# Antibody Fv edits against a DUF4250 domain-containing protein

The target was a DUF4250 domain-containing protein from Mycoplasmatota: MSTLLKMDPHIVLSLVNTKLRDRGKSLDGVCEELGVDKHLIDAFLGEIGYHYDPLLNRYAASPSPSR

The starting Fv, numbered sequentially along its heavy (H:) and light (L:) chains: VH: QVQLQESGPGLVKPSETLSLTCSVSGGSISGYSWTWIRQPPGKGLEWVGYIHGDGQTNYNPSLKSRITISVAPSKNHFSLELTSMTAADTAVYYCARATFPRNSGIDYWGQGTLVTVSS VL: DIVMTQSPVSLPVTPGEPASISCNSSQSPLLSDDSIRRDWYLQKPGQSPKLMIYLISKRAFGVPDRFSGSGSGTDFTLKISRVEAEDVGVYYCMQVAPGTLTFGPGTRVDIK

This is the structural model for those sequences.
């Protein structure tokens, strides 16, 4: 199932963004290819401050931490 | 209280390049996304382009070949260059903050600056 | 290419009455997911646009609860339960989809 979500989140981030860069790939298509639920990967990458940016078609850093 | 202020020339000759700067105060430009939107007099809003704080951009396809948007984090500015100006580019230009990818839309807008292209 | 339409183009209102503005996007529902975002903006005369509703139904900070948003598929709606004089201006819908940000053409709301 989602063995991807057991990896280091920064490795997953790099992998997902690399696949989104491929011509013709959508977030839904990448999630289907990787066999991962989109909502689970959103939560997973959100823990390291990255969220899907539809204008860039990639996971991008959110606002700087307020701590 | 984040505040945005556009600056640049109000009059541009045809075929010249428009250069606008947006100064951001009351918050950091890093970690946020920023956009330029324009409005021809009496007409609707048109998205020009978008830049993430890390420098990644996306531009309106109808203008893409003429646009450069950049950030200057040390000055807390971002800018727009639009080349080969024509009368169709006469508009009020707004800079604004986009809170993508998190959750909200375009939540802080500058006052806008009128740019007139005149022969 | 995404085409946005708004209805009505012009909406004369009487204070205290409800008002409703619709927006339609040409984008297929099959492309609708969390990455497609839909907002409403109000531009009062001589002013910059102001965010009113984001993510279809969420009110922006400081927006009165008489404003509400709803929608599904390619259609979304802004409603004002009891119009006040300060609500006049041009309302723009907006959609963010992968690679594109598109504003609707606007609906002008005026007091009769």
């Amino acid at each position: 199932m989602s063995t991807l979500l057991k990896m280091d989140p920064h490795i997953v981030l790099s992998l997902v963004n690399t696949k989104l860069r491929d011509r013709g790939k959508s977030l839904d298509g990448v999630c289907e290819e990787l066999g991962v639920d989109k909502h689970l990967i959103d939560a997973f990458l959100g823990e390291i401050g990255y969220h899907y940016d539809p204008l860039l078609n990639r996971y991008a850093a959110s606002p700087s931490p307020s701590r | 209280q984040v505040q945005l202020q556009e600056s640049g020339p109000g009059l541009v000759k045809p075929s010249e390049t428009l250069s606008l700067t947006c100064s951001v105060s009351g918050g950091s430009i890093s970690g946020y996304s920023w956009t330029w939107i324009r409005q021809p007099p009496g007409k609707g809003l048109e998205w020009v382009g978008y830049i993430h704080g890390d420098g990644q951009t996306n531009y309106n396809p109808s203008l893409k070949s003429r646009i450069t948007i950049s950030v200057a984090p040390s000055k807390n500015h971002f800018s727009l260059e639009l080349t080969s100006m024509t009368a169709a580019d006469t508009a009020v230009y707004y800079c604004a903050r986009a809170t993508f990818p998190r959750n909200s839309g375009i939540d802080y807008w500058g006052q806008g600056t009128l740019v007139t292209v005149s022969s | 290419d995404i085409v946005m339409t708004q209805s009505p183009v012009s909406l004369p209102v009487t204070p205290g009455e409800p008002a409703s503005i619709s927006c339609n996007s040409s984008q297929s529902p099959l492309l609708s997911d969390d990455s497609i975002r839909r907002d409403w903006y109000l531009q009062k005369p001589g002013q910059s646009p102001k965010l009113m509703i984001y993510l279809i139904s969420k009110r922006a900070f400081g927006v009165p609860d008489r404003f509400s948003g709803s929608g599904s598929g390619t259609d979304f709606t802004l409603k004002i339960s009891r119009v006040e004089a300060e609500d006049v201006g041009v309302y723009y819908c907006m959609q963010v989809a992968p690679g594109t940000l598109t504003f609707g053409p606007g609906t002008r709301v005026d007091i009769k």

All structures and outcomes here are a model's predictions, plausible but untested by experiment.

## Round 1: H:G31W + L:G99V

H:G31W + L:G99V made the Fv far less likely to bind, by the model. H:Gly31 had grazed target Ala61, Ser62 and Pro63, while L:Gly99 had shared a backbone hydrogen bond with target Pro54. The variant could not be placed reliably. Either larger side chain may have crowded a close approach, and the starting Fv remained the working design.

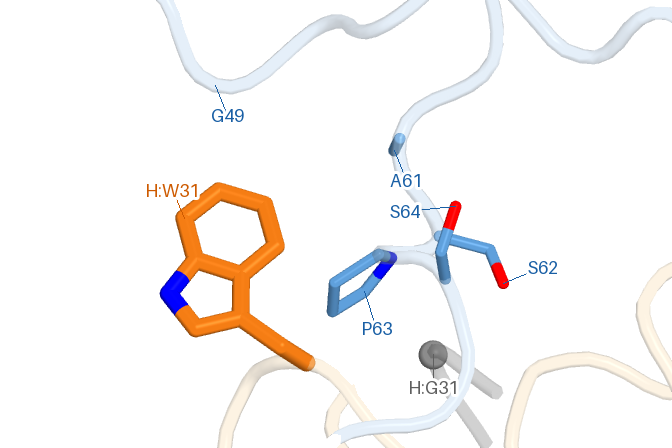
H:G31W near target Ala61, Ser62 and Pro63, with the old side chain gray, the new one orange and target residues blue. Dashes in these pictures mark polar contacts in a single prediction; the text follows the consensus of the predictions, so the two can differ.

## Round 2: H:H52R + H:R102P

The predicted effect of H:H52R + H:R102P was strongly negative. H:His52 had rested against target Leu56, Ala60 and Ala61 and hydrogen-bonded to the Ala61 backbone; H:Arg102 had met target His51 and Ser62. No dependable complex emerged, and both edits were dropped. Arginine may have fitted the compact histidine site badly, or proline may have bent CDR-H3.

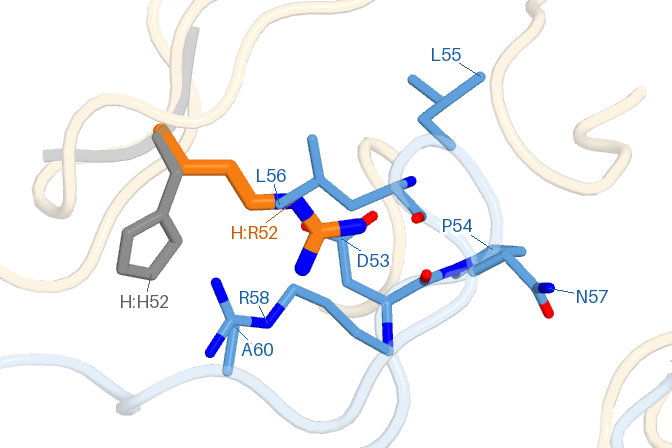
H:H52R overlaid on the earlier pose, with target Leu56, Ala60 and their neighbors.

## Round 3: H:S33K + H:P101R

H:S33K + H:P101R gave a much poorer predicted binder and was discarded. H:Ser33 had skimmed target Asp53, and H:Pro101 had lain against target His51, Tyr52 and Asp53. Positive charges might seem suited to that aspartate, but the binding mode became uncertain, perhaps because long side chains lacked room.

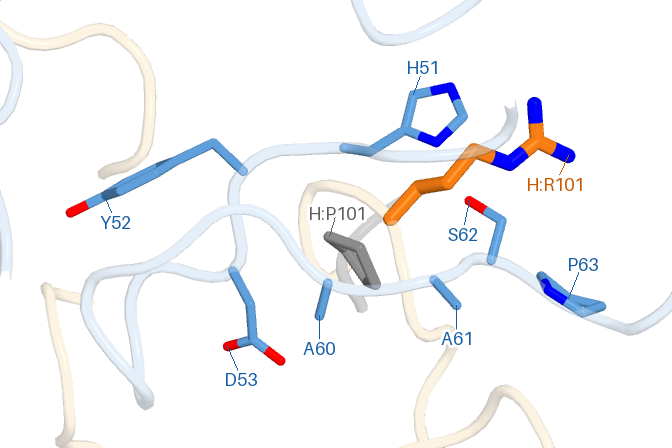
H:P101R superimposed on the earlier pose, beside target His51, Tyr52 and Asp53.

## Round 4: H:Y32R + L:V96P

H:Y32R + L:V96P underperformed badly in silico and was not kept. H:Tyr32 had leaned on target Pro63, and L:Val96 on target Pro54 and Leu55. Aromatic rings pair well with proline, and valine suits a nonpolar patch. Disturbing either match could explain the result, although the variant gave no trustworthy structure.

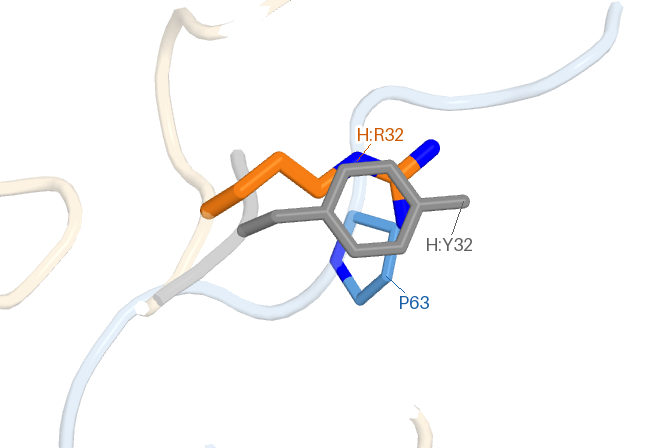
H:Y32R laid over the earlier pose, next to target Pro63.

## Round 5: H:S33E + L:G99K

H:S33E + L:G99K was predicted to weaken binding greatly. Glutamate replaced a serine lying near target Asp53, risking repulsion, and lysine replaced the glycine whose backbone bonded to target Pro54. The new contacts were unresolved, so neither explanation could be singled out. The working design stood.

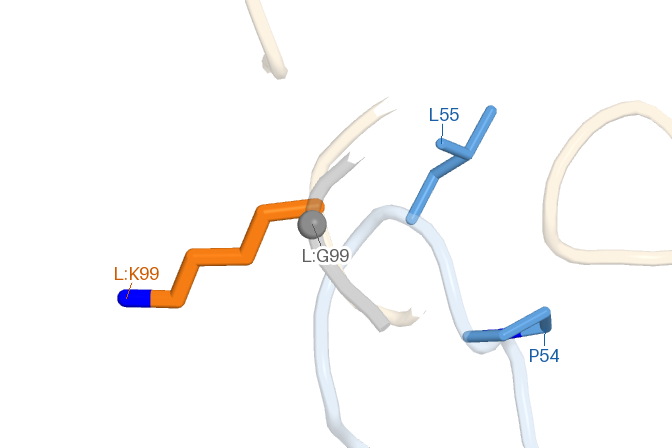
L:G99K on the earlier pose, with target Pro54 and Leu55.

## Round 6: H:D54S + H:R102K

With H:D54S + H:R102K, the model found binding far less likely. H:Asp54 had made no persistent target contact, and lysine preserved the charge of H:Arg102 beside target His51 and Ser62. The variant had no reliable placement and was rejected; the contacts did not explain so large a loss.

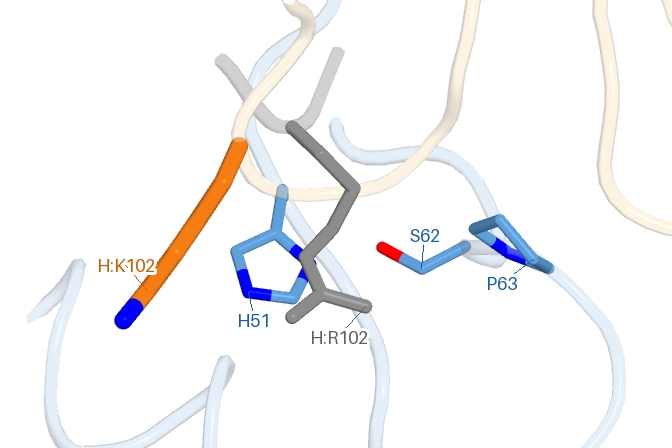
H:R102K overlaid on the earlier pose, near target His51, Ser62 and Pro63.

## Round 7: H:H52E + L:S35W

H:H52E + L:S35W had a large negative predicted effect and was set aside. Glutamate removed the histidine ring and, unlike histidine, could not ordinarily donate a hydrogen bond to the target Ala61 backbone. Tryptophan added bulk where L:Ser35 had brushed target Tyr52 and Pro54. With the complex poorly defined, either remained a possible cause.

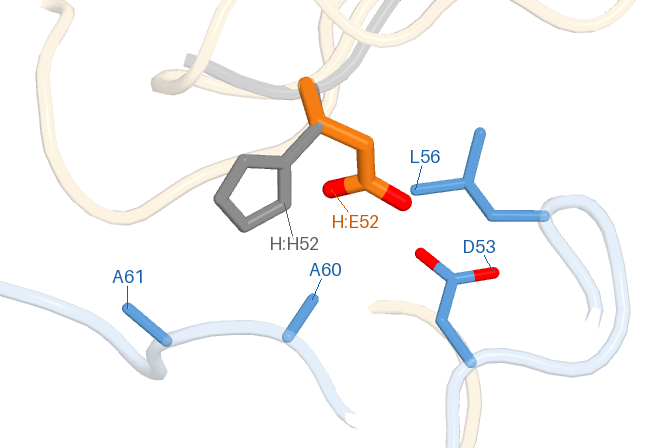
H:H52E superimposed on the earlier pose, among target Asp53, Leu56, Ala60 and Ala61.

## Round 8: H:D54E + L:P98L

H:D54E + L:P98L produced a poorer predicted binder. H:Asp54 had lacked a steady partner, and L:Pro98 had only grazed target Tyr52 and Pro54. Losing proline's rigidity may have loosened CDR-L3, but the structure was too uncertain to tell. Neither edit was retained.

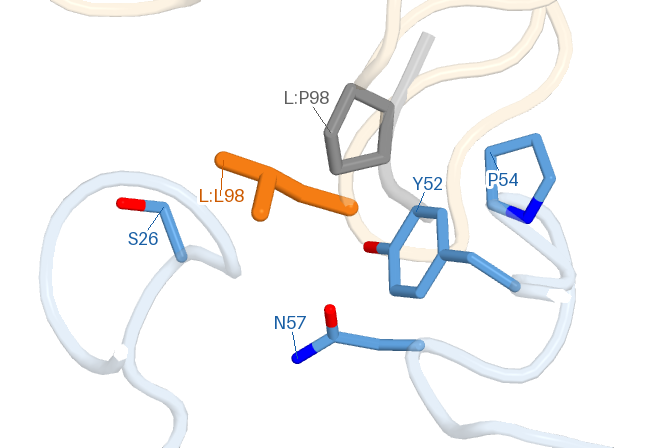
L:P98L with target Ser26, Tyr52, Pro54 and Asn57.

## Round 9: H:Y50R + H:F100Y

H:Y50R + H:F100Y underperformed the working design in silico and was dropped. H:Tyr50 had hydrogen-bonded to target Asp53 while covering target Leu55 and Leu56, and H:Phe100 had also met Leu55. The replacements' contacts could not be established. Arginine could in principle pair with aspartate, but both edits brought more polarity to a leucine surface, a plausible cost.

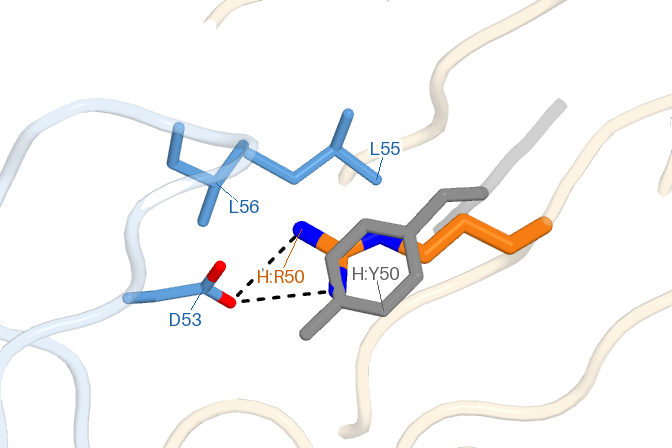
H:Y50R beside target Asp53, Leu55 and Leu56.

## Round 10: H:G31S + L:S35A

The predicted effect of H:G31S + L:S35A was roughly neutral. H:Ser31 kept a glancing contact with target Pro63, and L:Ala35 brushed target Tyr52 and Pro54 as serine had. H:Tyr32 lost its packing against target Pro63. Small residues seemed tolerated at these margins, but the working design was left unchanged.

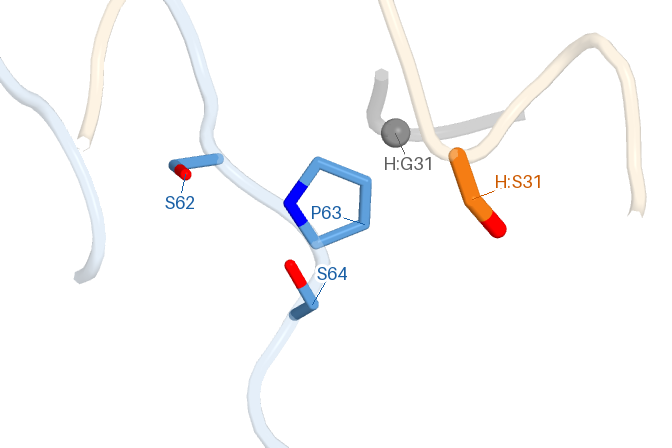
H:G31S near target Ser62, Pro63 and Ser64.

## Round 11: L:D34P + L:L101T

L:D34P + L:L101T was predicted to weaken binding sharply and was discarded. L:Asp34 had hydrogen-bonded to target His39, despite the like charge of target Asp42 nearby, and L:Leu101 had pressed against target Leu55. No credible arrangement was found. Losing the hydrogen bond or the hydrophobic cover may have outweighed any relief from repulsion.

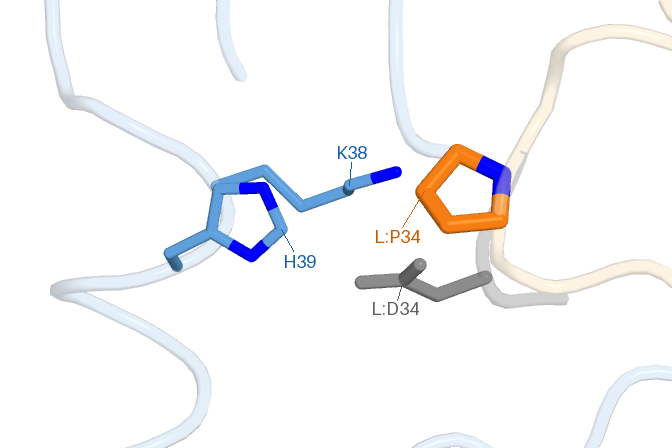
L:D34P laid over the earlier pose, with target Lys38 and His39.

## Round 12: H:T57F + H:P101S

H:T57F + H:P101S yielded a better predicted binder, which became the working design. H:Phe57, like the threonine before it, only skimmed target Leu56. H:Ser101 stayed against target His51 and Asp53 but gave up Tyr52, while neighboring H:Phe100 gained contact with target Pro54. A more flexible CDR-H3 may have settled better, although the two edits were never separated.

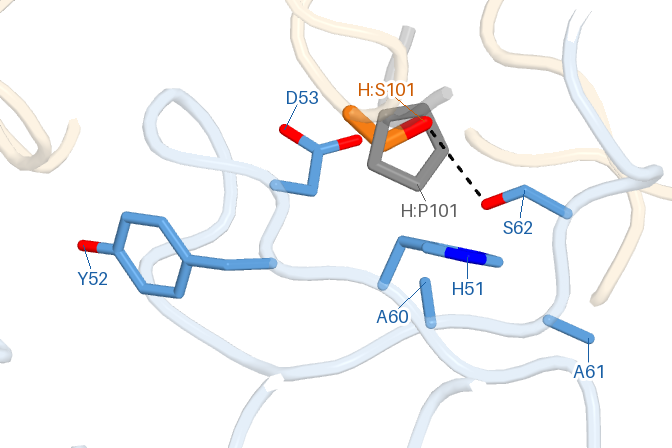
H:P101S among target His51, Tyr52, Asp53 and Ser62.

## Round 13: H:R102S + L:T100S

H:R102S + L:T100S was predicted to strengthen binding, and both edits were carried forward. H:Arg102 had lain against target His51 and Ser62, by now hydrogen-bonding to His51; H:Ser102 instead bonded to the backbone of target Pro63. L:Ser100 kept threonine's faint contact with target Leu55.

Elsewhere, H:Asn103 reached target Pro65 and L:Ser32 hydrogen-bonded to target Lys38, while H:His52 lost its packing against target Leu56. The short serine may have let CDR-H3 follow the target loop more closely.

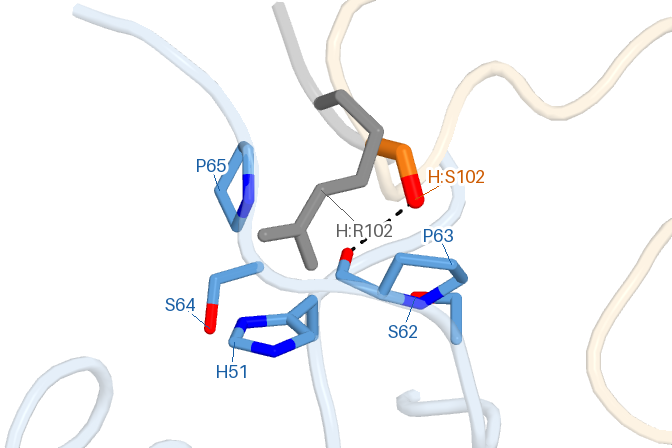
H:R102S with target His51 and the stretch from Ser62 to Pro65.

## Round 14: H:Y50K + L:A97Q

H:Y50K + L:A97Q left the Fv less likely to bind, by the model, and was rejected. H:Lys50 exchanged tyrosine's hydrogen bond to target Asp53 for a salt bridge and still met target Leu55 and Leu56. L:Gln97 grazed target Pro54 but no longer Leu55. Hydrogen bonds also appeared from the backbones of H:Phe57 and L:Gly99 to target Arg58 and Pro54, respectively. Together with round 9, this suggested that charge was a poor substitute for the aromatic ring, though each round included another edit.

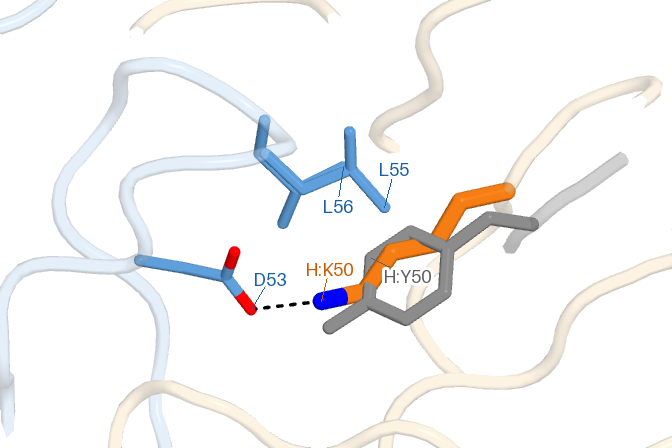
H:Y50K beside target Asp53, Leu55 and Leu56.

## Round 15: L:P98V + L:G99F

L:P98V + L:G99F underperformed severely in silico and was not kept. L:Pro98 had lightly touched target Tyr52, Pro54, Leu55 and Asn57, and the backbone of L:Gly99 had bonded to that of target Leu55 in this working design. The variant's position was unresolved. Proline and glycine favor distinctive backbone shapes, which this loop may have needed.

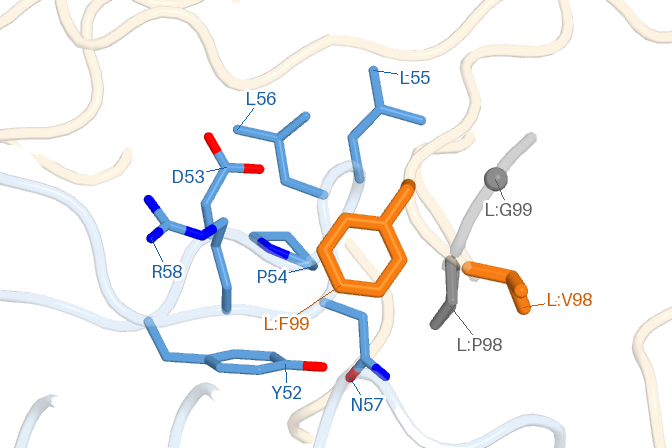
L:P98V + L:G99F on the earlier pose, along target Tyr52 to Arg58.

## Round 16: H:G31S + H:S33V

The predicted effect of H:G31S + H:S33V was negative, so the working design stood. H:Ser31 brushed only target Pro63. Where serine had skimmed target Asp53, H:Val33 nestled against target Leu55 and Leu56. H:His52 regained target Leu56, and H:Gln56 hydrogen-bonded to that residue's backbone and to target Arg58.

However, H:Trp47 lost target Leu55, and H:Tyr50 lost both its hydrogen bond and its packing with target Asp53. Since H:G31S had been tolerated in round 10, valine was the likelier cause, perhaps displacing contacts more valuable than those it added.

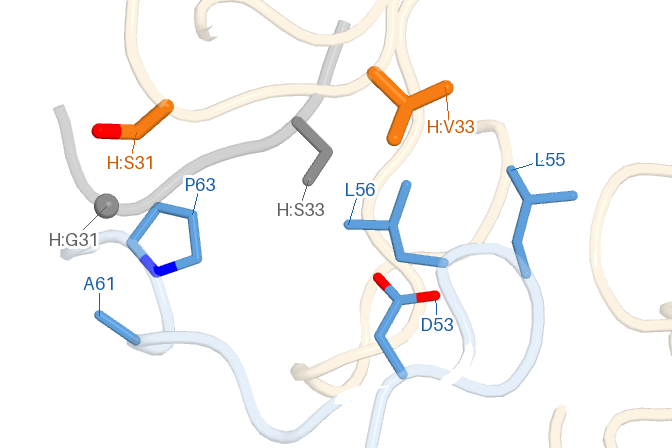
H:G31S + H:S33V with target Asp53, Leu55, Leu56, Ala61 and Pro63.

## Round 17: H:G31K + H:N58S

H:G31K + H:N58S outperformed the working design in silico and was adopted. H:Lys31 settled against target Ala61, which glycine had only grazed. H:Ser58 gave up asparagine's hydrogen bond to the target Leu55 backbone and merely brushed Leu55 and Leu56. H:Phe100 also lost target Leu55, and L:Ser32 its bond to target Lys38. Lysine's aliphatic stem may have helped, but the contacts did not fully explain the gain.

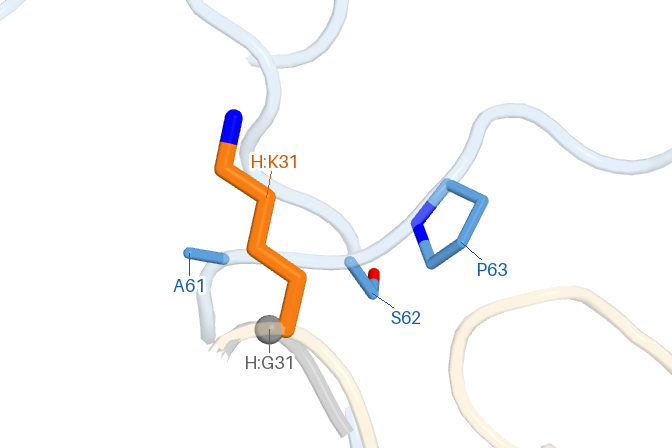
H:G31K near target Ala61, Ser62 and Pro63.

## The final design

The best design combined H:G31K + H:T57F + H:N58S + H:P101S + H:R102S + L:T100S. It was a far better predicted binder than the starting Fv, and its interface was modelled with confidence.

Its sequence: VH: QVQLQESGPGLVKPSETLSLTCSVSGGSISKYSWTWIRQPPGKGLEWVGYIHGDGQFSYNPSLKSRITISVAPSKNHFSLELTSMTAADTAVYYCARATFSSNSGIDYWGQGTLVTVSS VL: DIVMTQSPVSLPVTPGEPASISCNSSQSPLLSDDSIRRDWYLQKPGQSPKLMIYLISKRAFGVPDRFSGSGSGTDFTLKISRVEAEDVGVYYCMQVAPGSLTFGPGTRVDIK

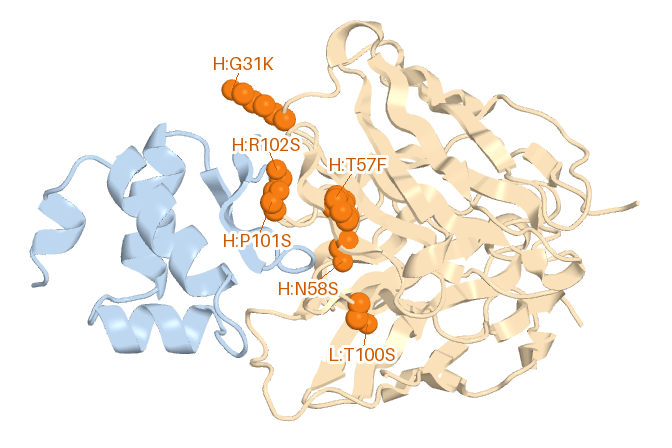
The final complex, with the target pale blue, the binder pale orange and side chains that differ from the start as orange spheres.

## What the target asked of a binder

The predictions favored a nonpolar cradle around target Pro54, Leu55 and Leu56, supplied by H:Trp47, H:Tyr50, H:Phe100, L:Val96 and L:Leu101. H:Tyr50 appeared especially well matched, offering a ring to the leucines and a hydroxyl to target Asp53. Backbone recognition accompanied this packing: H:His52 bonded to target Ala61, and L:Gly99, next to L:Pro98, to target Leu55.

Along the target's C-terminal loop, the favored design used small polar side chains in CDR-H3, with H:Ser101 bonding to target Ser62 and H:Ser102 to the target Pro63 backbone. H:Lys31, H:Tyr32 and H:Asn103 covered target Ala61, Pro63 and Pro65, respectively. In CDR-L1, L:Ser32 bonded to target Asp28, and L:Asp34 formed a salt bridge with target Lys38 despite lying near that same aspartate.

Because edits came in pairs, the warnings for individual positions remained inferences. The predictions disfavored charged replacements for H:Tyr32, H:Tyr50 or H:His52, larger residues at H:Ser33 or L:Gly99, the loss of L:Pro98, and new prolines in the contacting loops. Overall, they favored preserving the hydrophobic center and a close backbone fit over adding positive charge opposite target Asp53.